A surface that mixes aromatic rings with charged groups poses two chemical problems at once. The rings need to be covered by nonpolar surface, while every charge drawn out of water needs a new partner. The site considered here, on a peptidoglycan-binding domain-containing protein from Streptomyces, has this mixed character, and the binder is an antibody Fv. All structures and effects described come from computational prediction rather than measurement, and real binding may differ.

The target sequence is: MSRGDQGPEVVELQQRLKEKWMYWGDLDGDYDRQVEDAVRQYQWENRIRTDRVGVYGPDTRRKLESETREP

The starting design is: VH: EVQLQESGPGLVKPGGSLSLSCAASGFTFSSYDMSWVRQTPERGLEWVAYISKKGSSTYAPSTVKGRFTVSRDNAKNTLYLQMNSLTSEDTAVYYCAATDDDYPGAFAYWGQGTLVTVSS VL: DIQMTQSPASLSASVGDRVTITCRASENINYYLAWYQQKPGKSPKLLVYNIDSLLEGVPSRFSGSGSGTDFSLTISSLQPEDFATYYCQHAHYRNITFGSGTKLEIK

Computed backbone of the complex, before any changes:
């Protein structure tokens, strides 16, 4: 998932990033600049270099899902 | 011209409660995340509440957790802070502040501040 | 929580001087560091965001720099209107934290 995506999978991402205090915006299902910045910050903090910066790829998803509750 | 104007009762006894409001004009209020920031000479600036553009997410530091509740009414262009269980440590000037997505993580606009005194 | 240690607490300098104010974070931080100016009786005014980006309208004598844990605000040629208190601020990384402030007095 990346900038411009929409839907319930983005809501789940937003909820998981909120649990980590990385995303402070609304749970509205829009992968906007705030979501992109939160994913970038999560990748930086967790040293995830295999996914594109700001893109919620497989390695970023696996790490975040291991640390957060299933909504 | 962006304007933020705080208001509310200025004096309250320890253990009491009060509500602050912040009236916004000169910009599209619903497009901004909002915060409350307080200030004393001894502790300086301290963030105390954050609310997302639509109000679906709120945050507060542990120093005020459970005592302060932030809310907003986008139809009235107004930000609110409910403060409960107040102590003398809550005496401060309270500012409302807006985050602009163009300056991520920073407070681009500030109100003039309103003094809250918690004193017997 | 990340703490921001700001120094010096106060500083006296003359018009035309170059002054540097520092802010140290308790942990490595990313880009979300800002600087504010506050004059007596006024609210804070944002000067610098994202470590080194000046807001439009801020005089070019102000500059931000730094990385990791060490950050600075520099005024290259101090003017009378620069008498104020300056605060650093970090956000987005678990909470929002301000430095303790540096009071700049002009002699």
């Amino acid at each position: 998932m990346s900038r411009g995506d929409q839907g319930p999978e983005v809501v789940e991402l937003q909820q998981r990033l909120k649990e980590k205090w990385m995303y402070w915006g609304d749970l509205d299902g829009d992968y906007d600049r705030q979501v992109e910045d939160a994913v970038r910050q999560y990748q930086w903090e967790n040293r995830i270099r295999t996914d594109r910066v700001g893109v919620y790829g497989p390695d970023t998803r696996r790490k975040l899902e291991s640390e957060t509750r299933e909504p | 011209e962006v304007q933020l104007q705080e208001s509310g009762p200025g004096l309250v006894k320890p253990g009491g409660s009060l509500s602050l409001s912040c009236a916004a004009s000169g910009f599209t209020f619903s497009s901004y995340d909002m915060s409350w920031v307080r200030q004393t000479p001894e502790r300086g600036l301290e963030w105390v509440a954050y609310i997302s553009k639509k109000g679906s997410s709120t945050y507060a530091p542990s120093t005020v957790k459970g005592r302060f509740t932030v809310s907003r009414d986008n139809a009235k262009n107004t930000l609110y802070l409910q403060m409960n269980s107040l102590t003398s440590e809550d005496t401060a000037v309270y500012y409302c502040a807006a985050t602009d997505d163009d300056y991520p993580g920073a407070f681009a606009y500030w109100g003039q501040g309103t003094l809250v005194t918690v004193s017997s | 929580d990340i703490q921001m240690t700001q120094s010096p607490a106060s500083l006296s300098a003359s018009v035309g001087d170059r002054v540097t104010i520092t802010c140290r974070a308790s942990e490595n931080i990313n880009y979300y560091l800002a600087w504010y100016q506050q004059k007596p009786g006024k609210s804070p005014k944002l000067l610098v965001y994202n470590i080194d980006s000046l807001l439009e309208g801020v005089p070019s004598r102000f500059s931000g720099s730094g990385s990791g844990t060490d950050f600075s605000l520099t005024i290259s040629s101090l003017q009378p209107e620069d008498f104020a208190t300056y605060y650093c601020q970090h956000a987005h990384y678990r909470n929002i934290t301000f430095g303790s402030g540096t009071k700049l007095e002009i002699k």

Numbering runs sequentially along each chain, not by an antibody convention. The site comprises a loop stretch of the target, W21 to D28, and helical residues including K18, R33, Q34, Q41, W44 and E45. At the outset, heavy-chain CDR-H2 lies along the loop, both chains touch target W24, and the light chain reaches the helical face around target W44. The starting design serves as the current lead until another displaces it.

The heavy-chain S56D/S57D/Y59F design is predicted to be severely impaired in binding, and yields no reliable model of the complex. In the lead, heavy-chain S56 hydrogen-bonds to target D26 and the L27 backbone, S57 to the target G25 backbone, and Y59 to the target Y23 backbone. The mutations remove all these hydroxyls and bring carboxylates toward an already acidic loop, so repulsion is a plausible contributor.

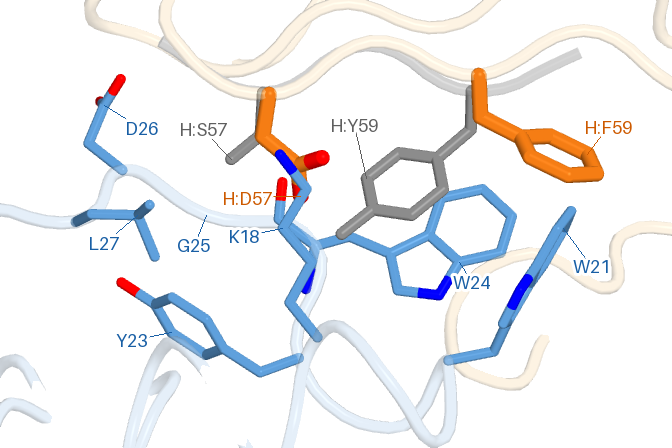
Heavy-chain Y59F and S57D are laid onto the earlier pose near target K18, W24 and D26, with old side chains gray, new ones orange and target residues blue. These views use one predicted model apiece and draw its polar contacts as dashes; the text follows the consensus of the predictions, so the two can differ.

With heavy-chain S56I and light-chain I29Y, the binder is likely far looser than the current lead, and no dependable pose emerges. Isoleucine cannot replace the serine's side-chain hydrogen bond to target D26. Light-chain I29 only grazes target W44, and a tyrosine there might disturb its own loop.

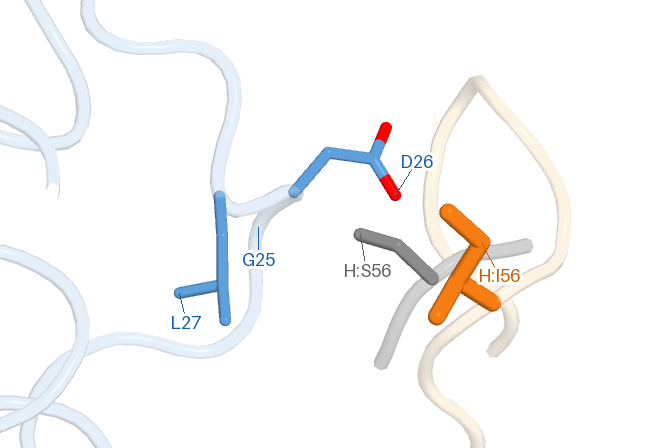
Heavy-chain S56I is shown with target G25, D26 and L27.

For heavy-chain Y59S with light-chain H92Y, predicted binding surpasses that of the current lead, and both mutations are carried forward. Heavy-chain S59 still touches target W24 but gives up the tyrosine's contacts with K18, W21 and Y23. Meanwhile the backbone of heavy-chain T58 gains a hydrogen bond to target K18, and heavy-chain S57 switches from target G25 to that same lysine. Light-chain H92 had only brushed target Q41, whereas Y92 lies against target W24. This added aromatic cover may outweigh the loss, though neither mutation is tested alone.

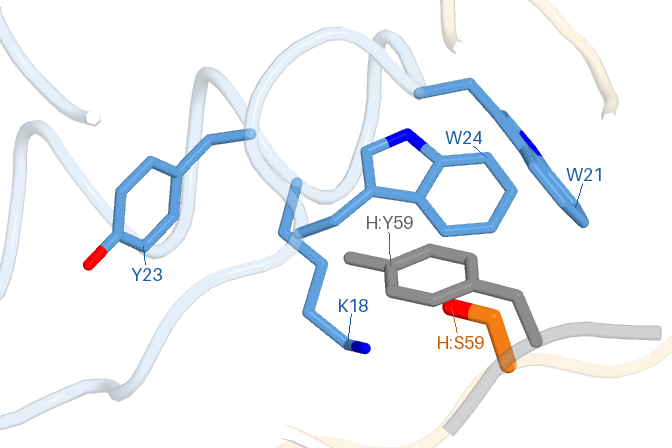
Heavy-chain Y59S is shown with target K18, W21, Y23 and W24.

Next, heavy-chain S52G/D102G is combined with light-chain Y93W. Predicted binding is greatly diminished, and the complex cannot be placed with confidence. The glycines remove the heavy-chain S52 hydrogen bond to target D26 and the D102 salt bridge to target R33, and may also loosen their loops. Light-chain Y93, which touches target M22 and hydrogen-bonds to E45, gives way to a bulkier ring without the hydroxyl.

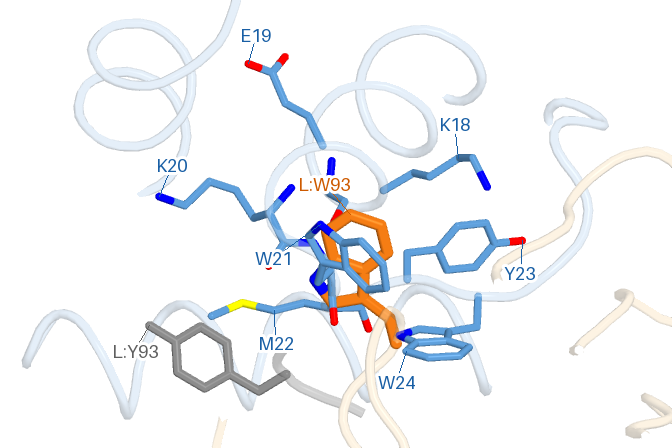
Light-chain Y93W is laid onto the earlier pose near target W21, M22 and W24.

Against the current lead, heavy-chain Y50F/D101T with light-chain I96V likely loses on binding by a wide margin, with no trustworthy pose. Heavy-chain Y50 and light-chain I96 both rest against target W24, and heavy-chain D101 hydrogen-bonds to target R33 through its backbone. The mutations look mild, but trimming both neighbors of the indole could spoil a close fit.

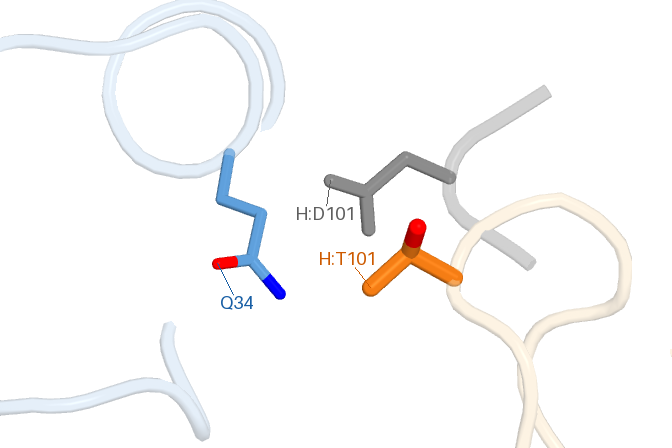
Heavy-chain D101T is shown with target Q34.

The design carrying heavy-chain S57T and light-chain N30W is expected to be strongly impaired in binding. Heavy-chain T57 touches target W24 and hydrogen-bonds to the G25 backbone, but abandons the serine's bond to K18. Light-chain W30 lies against target Q41 and W44 without the asparagine's hydrogen bond to Q41. Heavy-chain W47 also loses contact with target W24. The new nonpolar contacts apparently do not repay these losses.

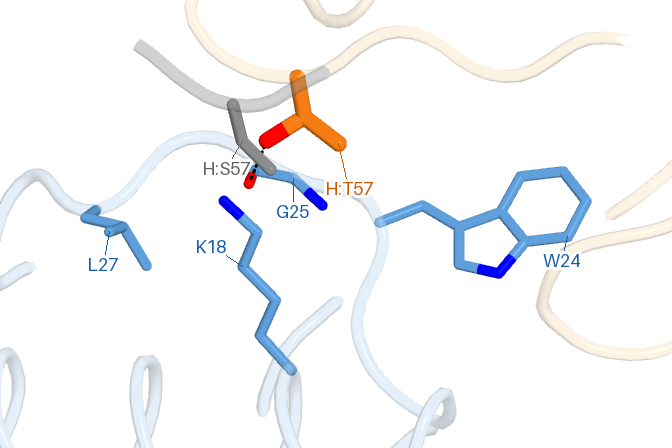
Heavy-chain S57T is shown with target K18, W24, G25 and L27.

Heavy-chain K53Y/T58D with light-chain R94G gives a binder that is likely much looser than the current lead, and its placement is uncertain. In the lead, heavy-chain K53 hydrogen-bonds to target Q34 and, through its backbone, to D26. The heavy-chain T58 backbone engages target K18, and light-chain R94 skims target W21. Removing basic side chains while adding an acid may suit the acidic loop poorly, but the cause is unresolved.

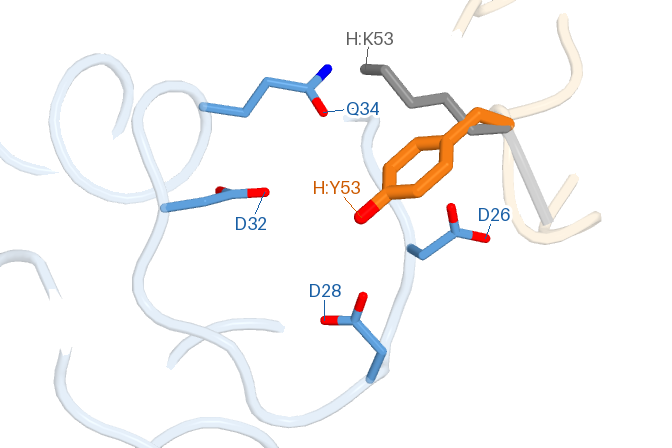
Heavy-chain K53Y is laid onto the earlier pose near target D26, D28, D32 and Q34.

With heavy-chain S57F and light-chain N30S, computed binding trails that of the current lead. Heavy-chain F57 spreads over target K18, W21 and W24 but cannot hydrogen-bond to the lysine. Light-chain S30 keeps target W44 and loses the bond to Q41. New contacts form around target D37, while the salt bridge from heavy-chain K54 to target D28 disappears. As with S57T and N30W, giving up the bonds to K18 and Q41 accompanies a predicted loss.

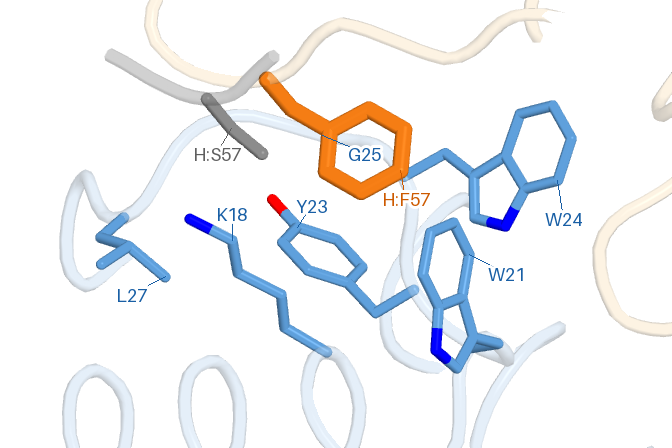
Heavy-chain S57F is shown with target K18, W21, W24 and L27.

Heavy-chain K53P/D102S is examined next. It sharply diminishes predicted binding and leaves no credible pose. Proline has neither the lysine side chain that reaches target Q34 nor a backbone NH to offer D26, and serine cannot form a salt bridge with target R33. Either change could account for the result.

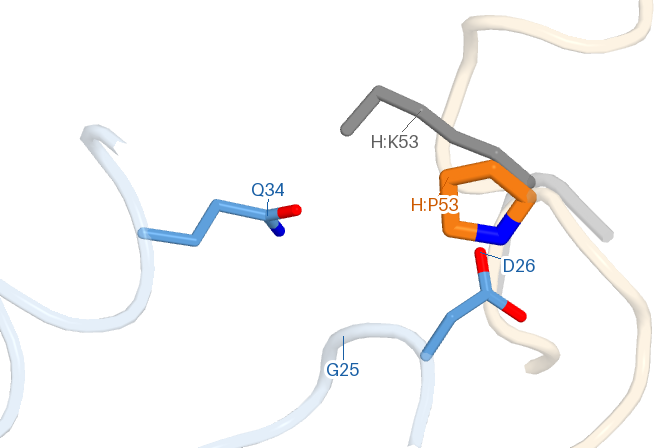
Heavy-chain K53P is laid onto the earlier pose near target G25, D26 and Q34.

Against the current lead, heavy-chain S57Q with light-chain Y32I/Y93R likely wins on binding, and this design takes its place. Unlike threonine or phenylalanine, heavy-chain Q57 keeps the hydrogen bond to target K18, and its longer side chain also lies along G25 and L27. Light-chain I32 sits against target Q41, which the tyrosine had scarcely reached. Light-chain R93 gives up target M22 but forms a salt bridge with E45 and a backbone hydrogen bond to W24.

Heavy-chain D101 and P104 settle against target R33 and D37, respectively. The gains seem to outweigh lost hydrogen bonds from heavy-chain G55, S56 and T58, and the approach of D101 to the like-charged target D32. No single mutation can be credited.

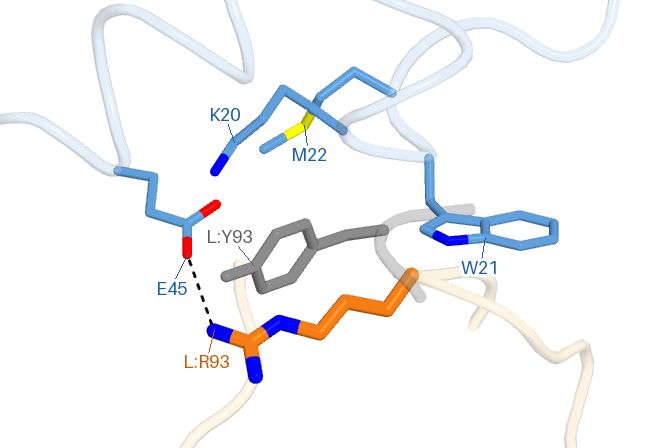
Light-chain Y93R is shown with target K20, W21, M22 and E45.

Binding by the design with heavy-chain Y50W and light-chain Y31H/I32L is predicted to be heavily impaired. Heavy-chain W50 still meets target W24, so the clearer losses lie in the light chain. There H31 fails to hold the tyrosine's contacts with target Q41 and W44, and L32 all but leaves Q41. Leucine matches isoleucine in size, but its different branching may fit this surface less well.

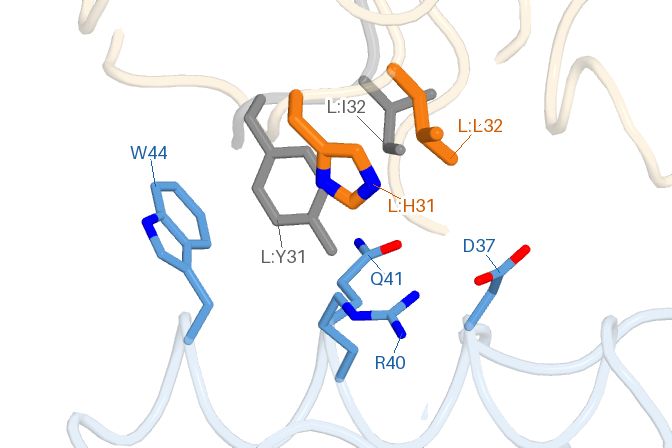
Light-chain Y31H and I32L are shown with target D37, R40, Q41 and W44.

With heavy-chain S56H and light-chain Y31R/N95E, the binder is likely far looser than the current lead. Heavy-chain H56 touches target D26 and D28 and bonds to the L27 backbone, yet lacks the serine's side-chain hydrogen bond to D26. Light-chain R31 loses target Q41 and W44, and E95 loses the asparagine's marginal contact with target W24. Heavy-chain W47 also leaves that indole. Extra contact along the acidic loop seems a poor exchange for these interactions.

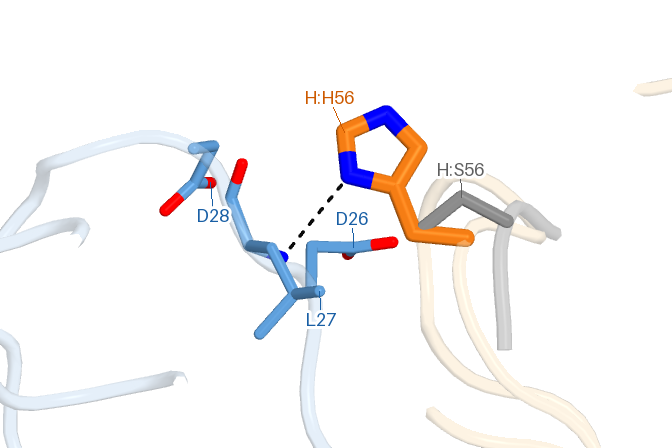
Heavy-chain S56H is shown with target D26, L27 and D28.

For heavy-chain S59Y with light-chain R93D, predicted binding surpasses that of the current lead, and both mutations are kept. The restored heavy-chain tyrosine covers target W21 as well as W24 and hydrogen-bonds to K18. Light-chain Y92 gives up a hydrogen bond it had made to target E45 and returns to W24. Light-chain D93, however, loses the arginine's backbone bond to target W24 and replaces its salt bridge with a like-charge approach to E45. The contacts offer no reason to favor this aspartate, so the gain plausibly comes from the tyrosines. This also suggests that the earlier Y59S design advanced despite its serine.

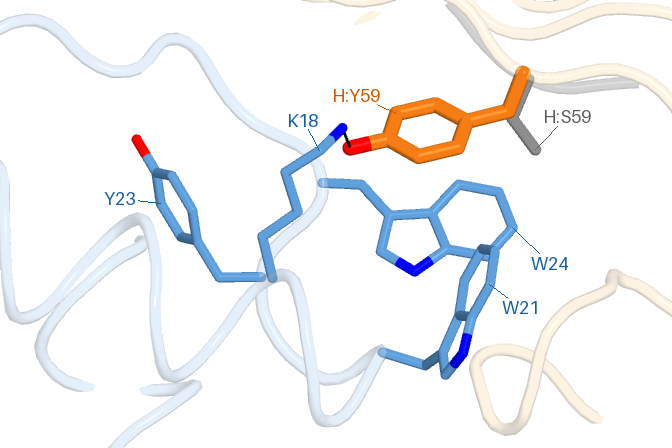
Heavy-chain S59Y is shown with target K18, W21, Y23 and W24.

Light-chain Y31F/R94I is considered next, and it diminishes predicted binding. Light-chain F31 retains the tyrosine's contacts with target R40 and Q41 but loses W44, while I94 touches target W21 as the arginine did. Heavy-chain Q57 slips off target G25, and relief of the like-charge approach to target E45 does not rescue the design. Histidine, arginine and phenylalanine at light-chain 31 all miss target W44, which suggests that the whole phenol group matters.

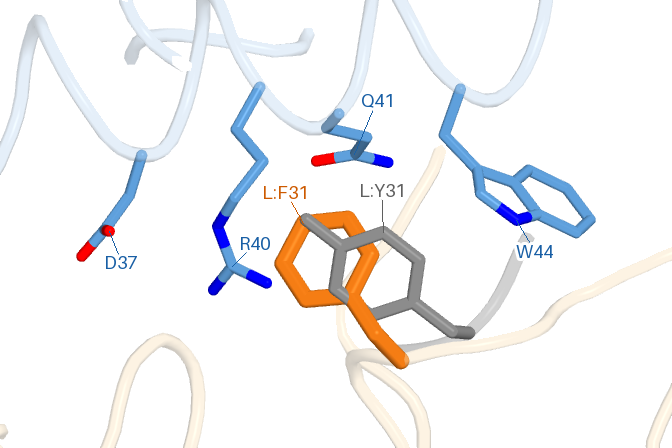
Light-chain Y31F is shown with target D37, R40, Q41 and W44.

Against the current lead, heavy-chain G55Y with light-chain I96V likely loses heavily on binding, and no convincing pose is found. Heavy-chain G55 has little contact with target D26, but glycine may permit the turn that presents its neighbors to that residue. Light-chain I96V again shortens a side chain lying against target W24, although its own effect is not isolated.

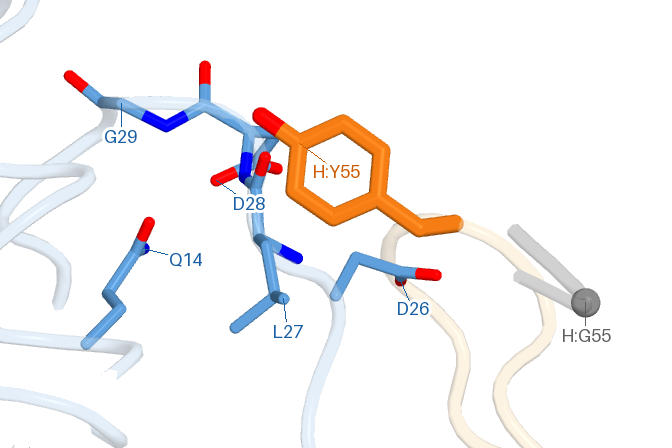
Heavy-chain G55Y is laid onto the earlier pose near target D26, L27 and D28.

The heavy-chain S56G/Y59L design is expected to be severely impaired in binding. Heavy-chain G56 keeps the backbone hydrogen bond to target D26 but loses the side-chain one. Heavy-chain L59 still covers target W21 and W24 but cannot bond to K18. Heavy-chain Y50 gains a bond to the target W24 backbone, while light-chain N30 and I32 pull away from target W44 and Q41. The missing hydroxyls seem to supply something that nonpolar contact alone does not.

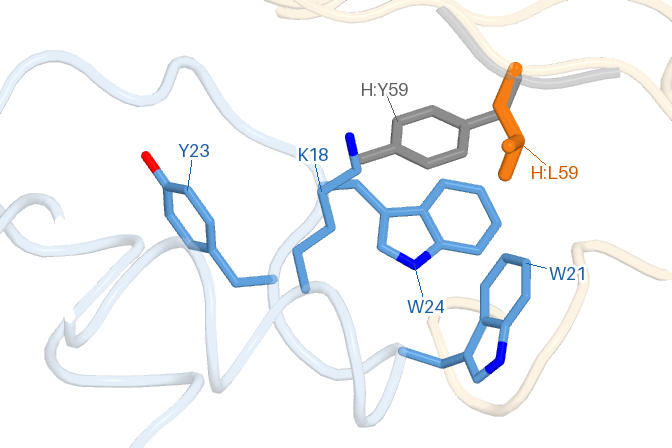
Heavy-chain Y59L is shown with target K18, W21, Y23 and W24.

With heavy-chain D33G/K54Y, the binder is likely much looser than the current lead, and the complex has no well-defined pose. Glycine removes the aspartate's hydrogen bond to target Q34, and tyrosine removes the lysine's salt bridge to target D28. Neither replacement carries the charge of the original, which may explain the loss.

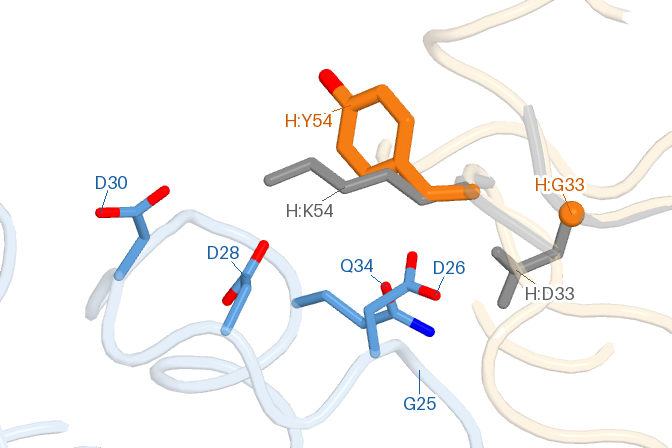
Heavy-chain K54Y and D33G are laid onto the earlier pose near target D26, D28 and Q34.

The best design overall is therefore the one produced by heavy-chain S59Y with light-chain R93D. It differs from the start by heavy-chain S57Q and light-chain Y32I/H92Y/Y93D, has a confidently modelled interface, and is predicted to bind far better.

Its sequence is: VH: EVQLQESGPGLVKPGGSLSLSCAASGFTFSSYDMSWVRQTPERGLEWVAYISKKGSQTYAPSTVKGRFTVSRDNAKNTLYLQMNSLTSEDTAVYYCAATDDDYPGAFAYWGQGTLVTVSS VL: DIQMTQSPASLSASVGDRVTITCRASENINYILAWYQQKPGKSPKLLVYNIDSLLEGVPSRFSGSGSGTDFSLTISSLQPEDFATYYCQHAYDRNITFGSGTKLEIK

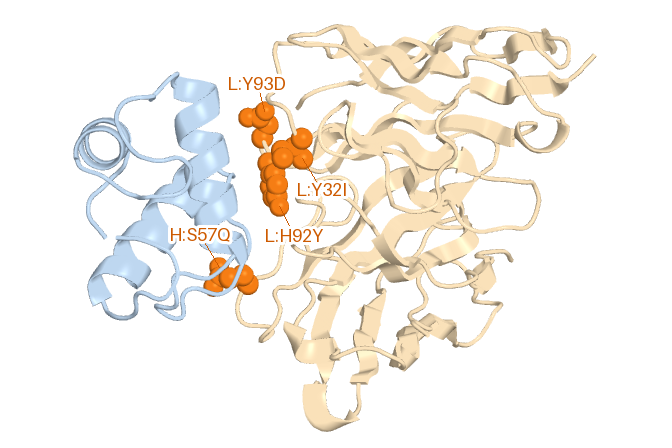
The whole final complex is shown with the target pale blue, the binder pale orange and the side chains that differ from the start as orange spheres.

Although the mutations all come in groups, the predictions favor a consistent arrangement. Target W24 is best surrounded by aromatic and branched nonpolar side chains: heavy-chain W47, Y50 and Y59, and light-chain Y92 and I96. Target D26 calls for the backbone of CDR-H2 and small hydroxyl donors at heavy-chain 52 and 56. Target K18 suits hydrogen-bonding partners that also offer some surface, as heavy-chain Q57 and Y59 do. Heavy-chain K54 and D102 supply opposite charges for target D28 and R33, while heavy-chain D33 and K53 bond to target Q34. Along target Q41 and W44, the favored light-chain set is an amide at 30, tyrosine at 31 and isoleucine at 32. Light-chain 93 appears more permissive, since its salt bridge to target E45 is dispensable.

The predictions argue against replacing heavy-chain S56 or light-chain Y31, adding acids or rigidity to CDR-H2, trimming the side chains around target W24, and giving up an established hydrogen bond or salt bridge merely for more nonpolar bulk.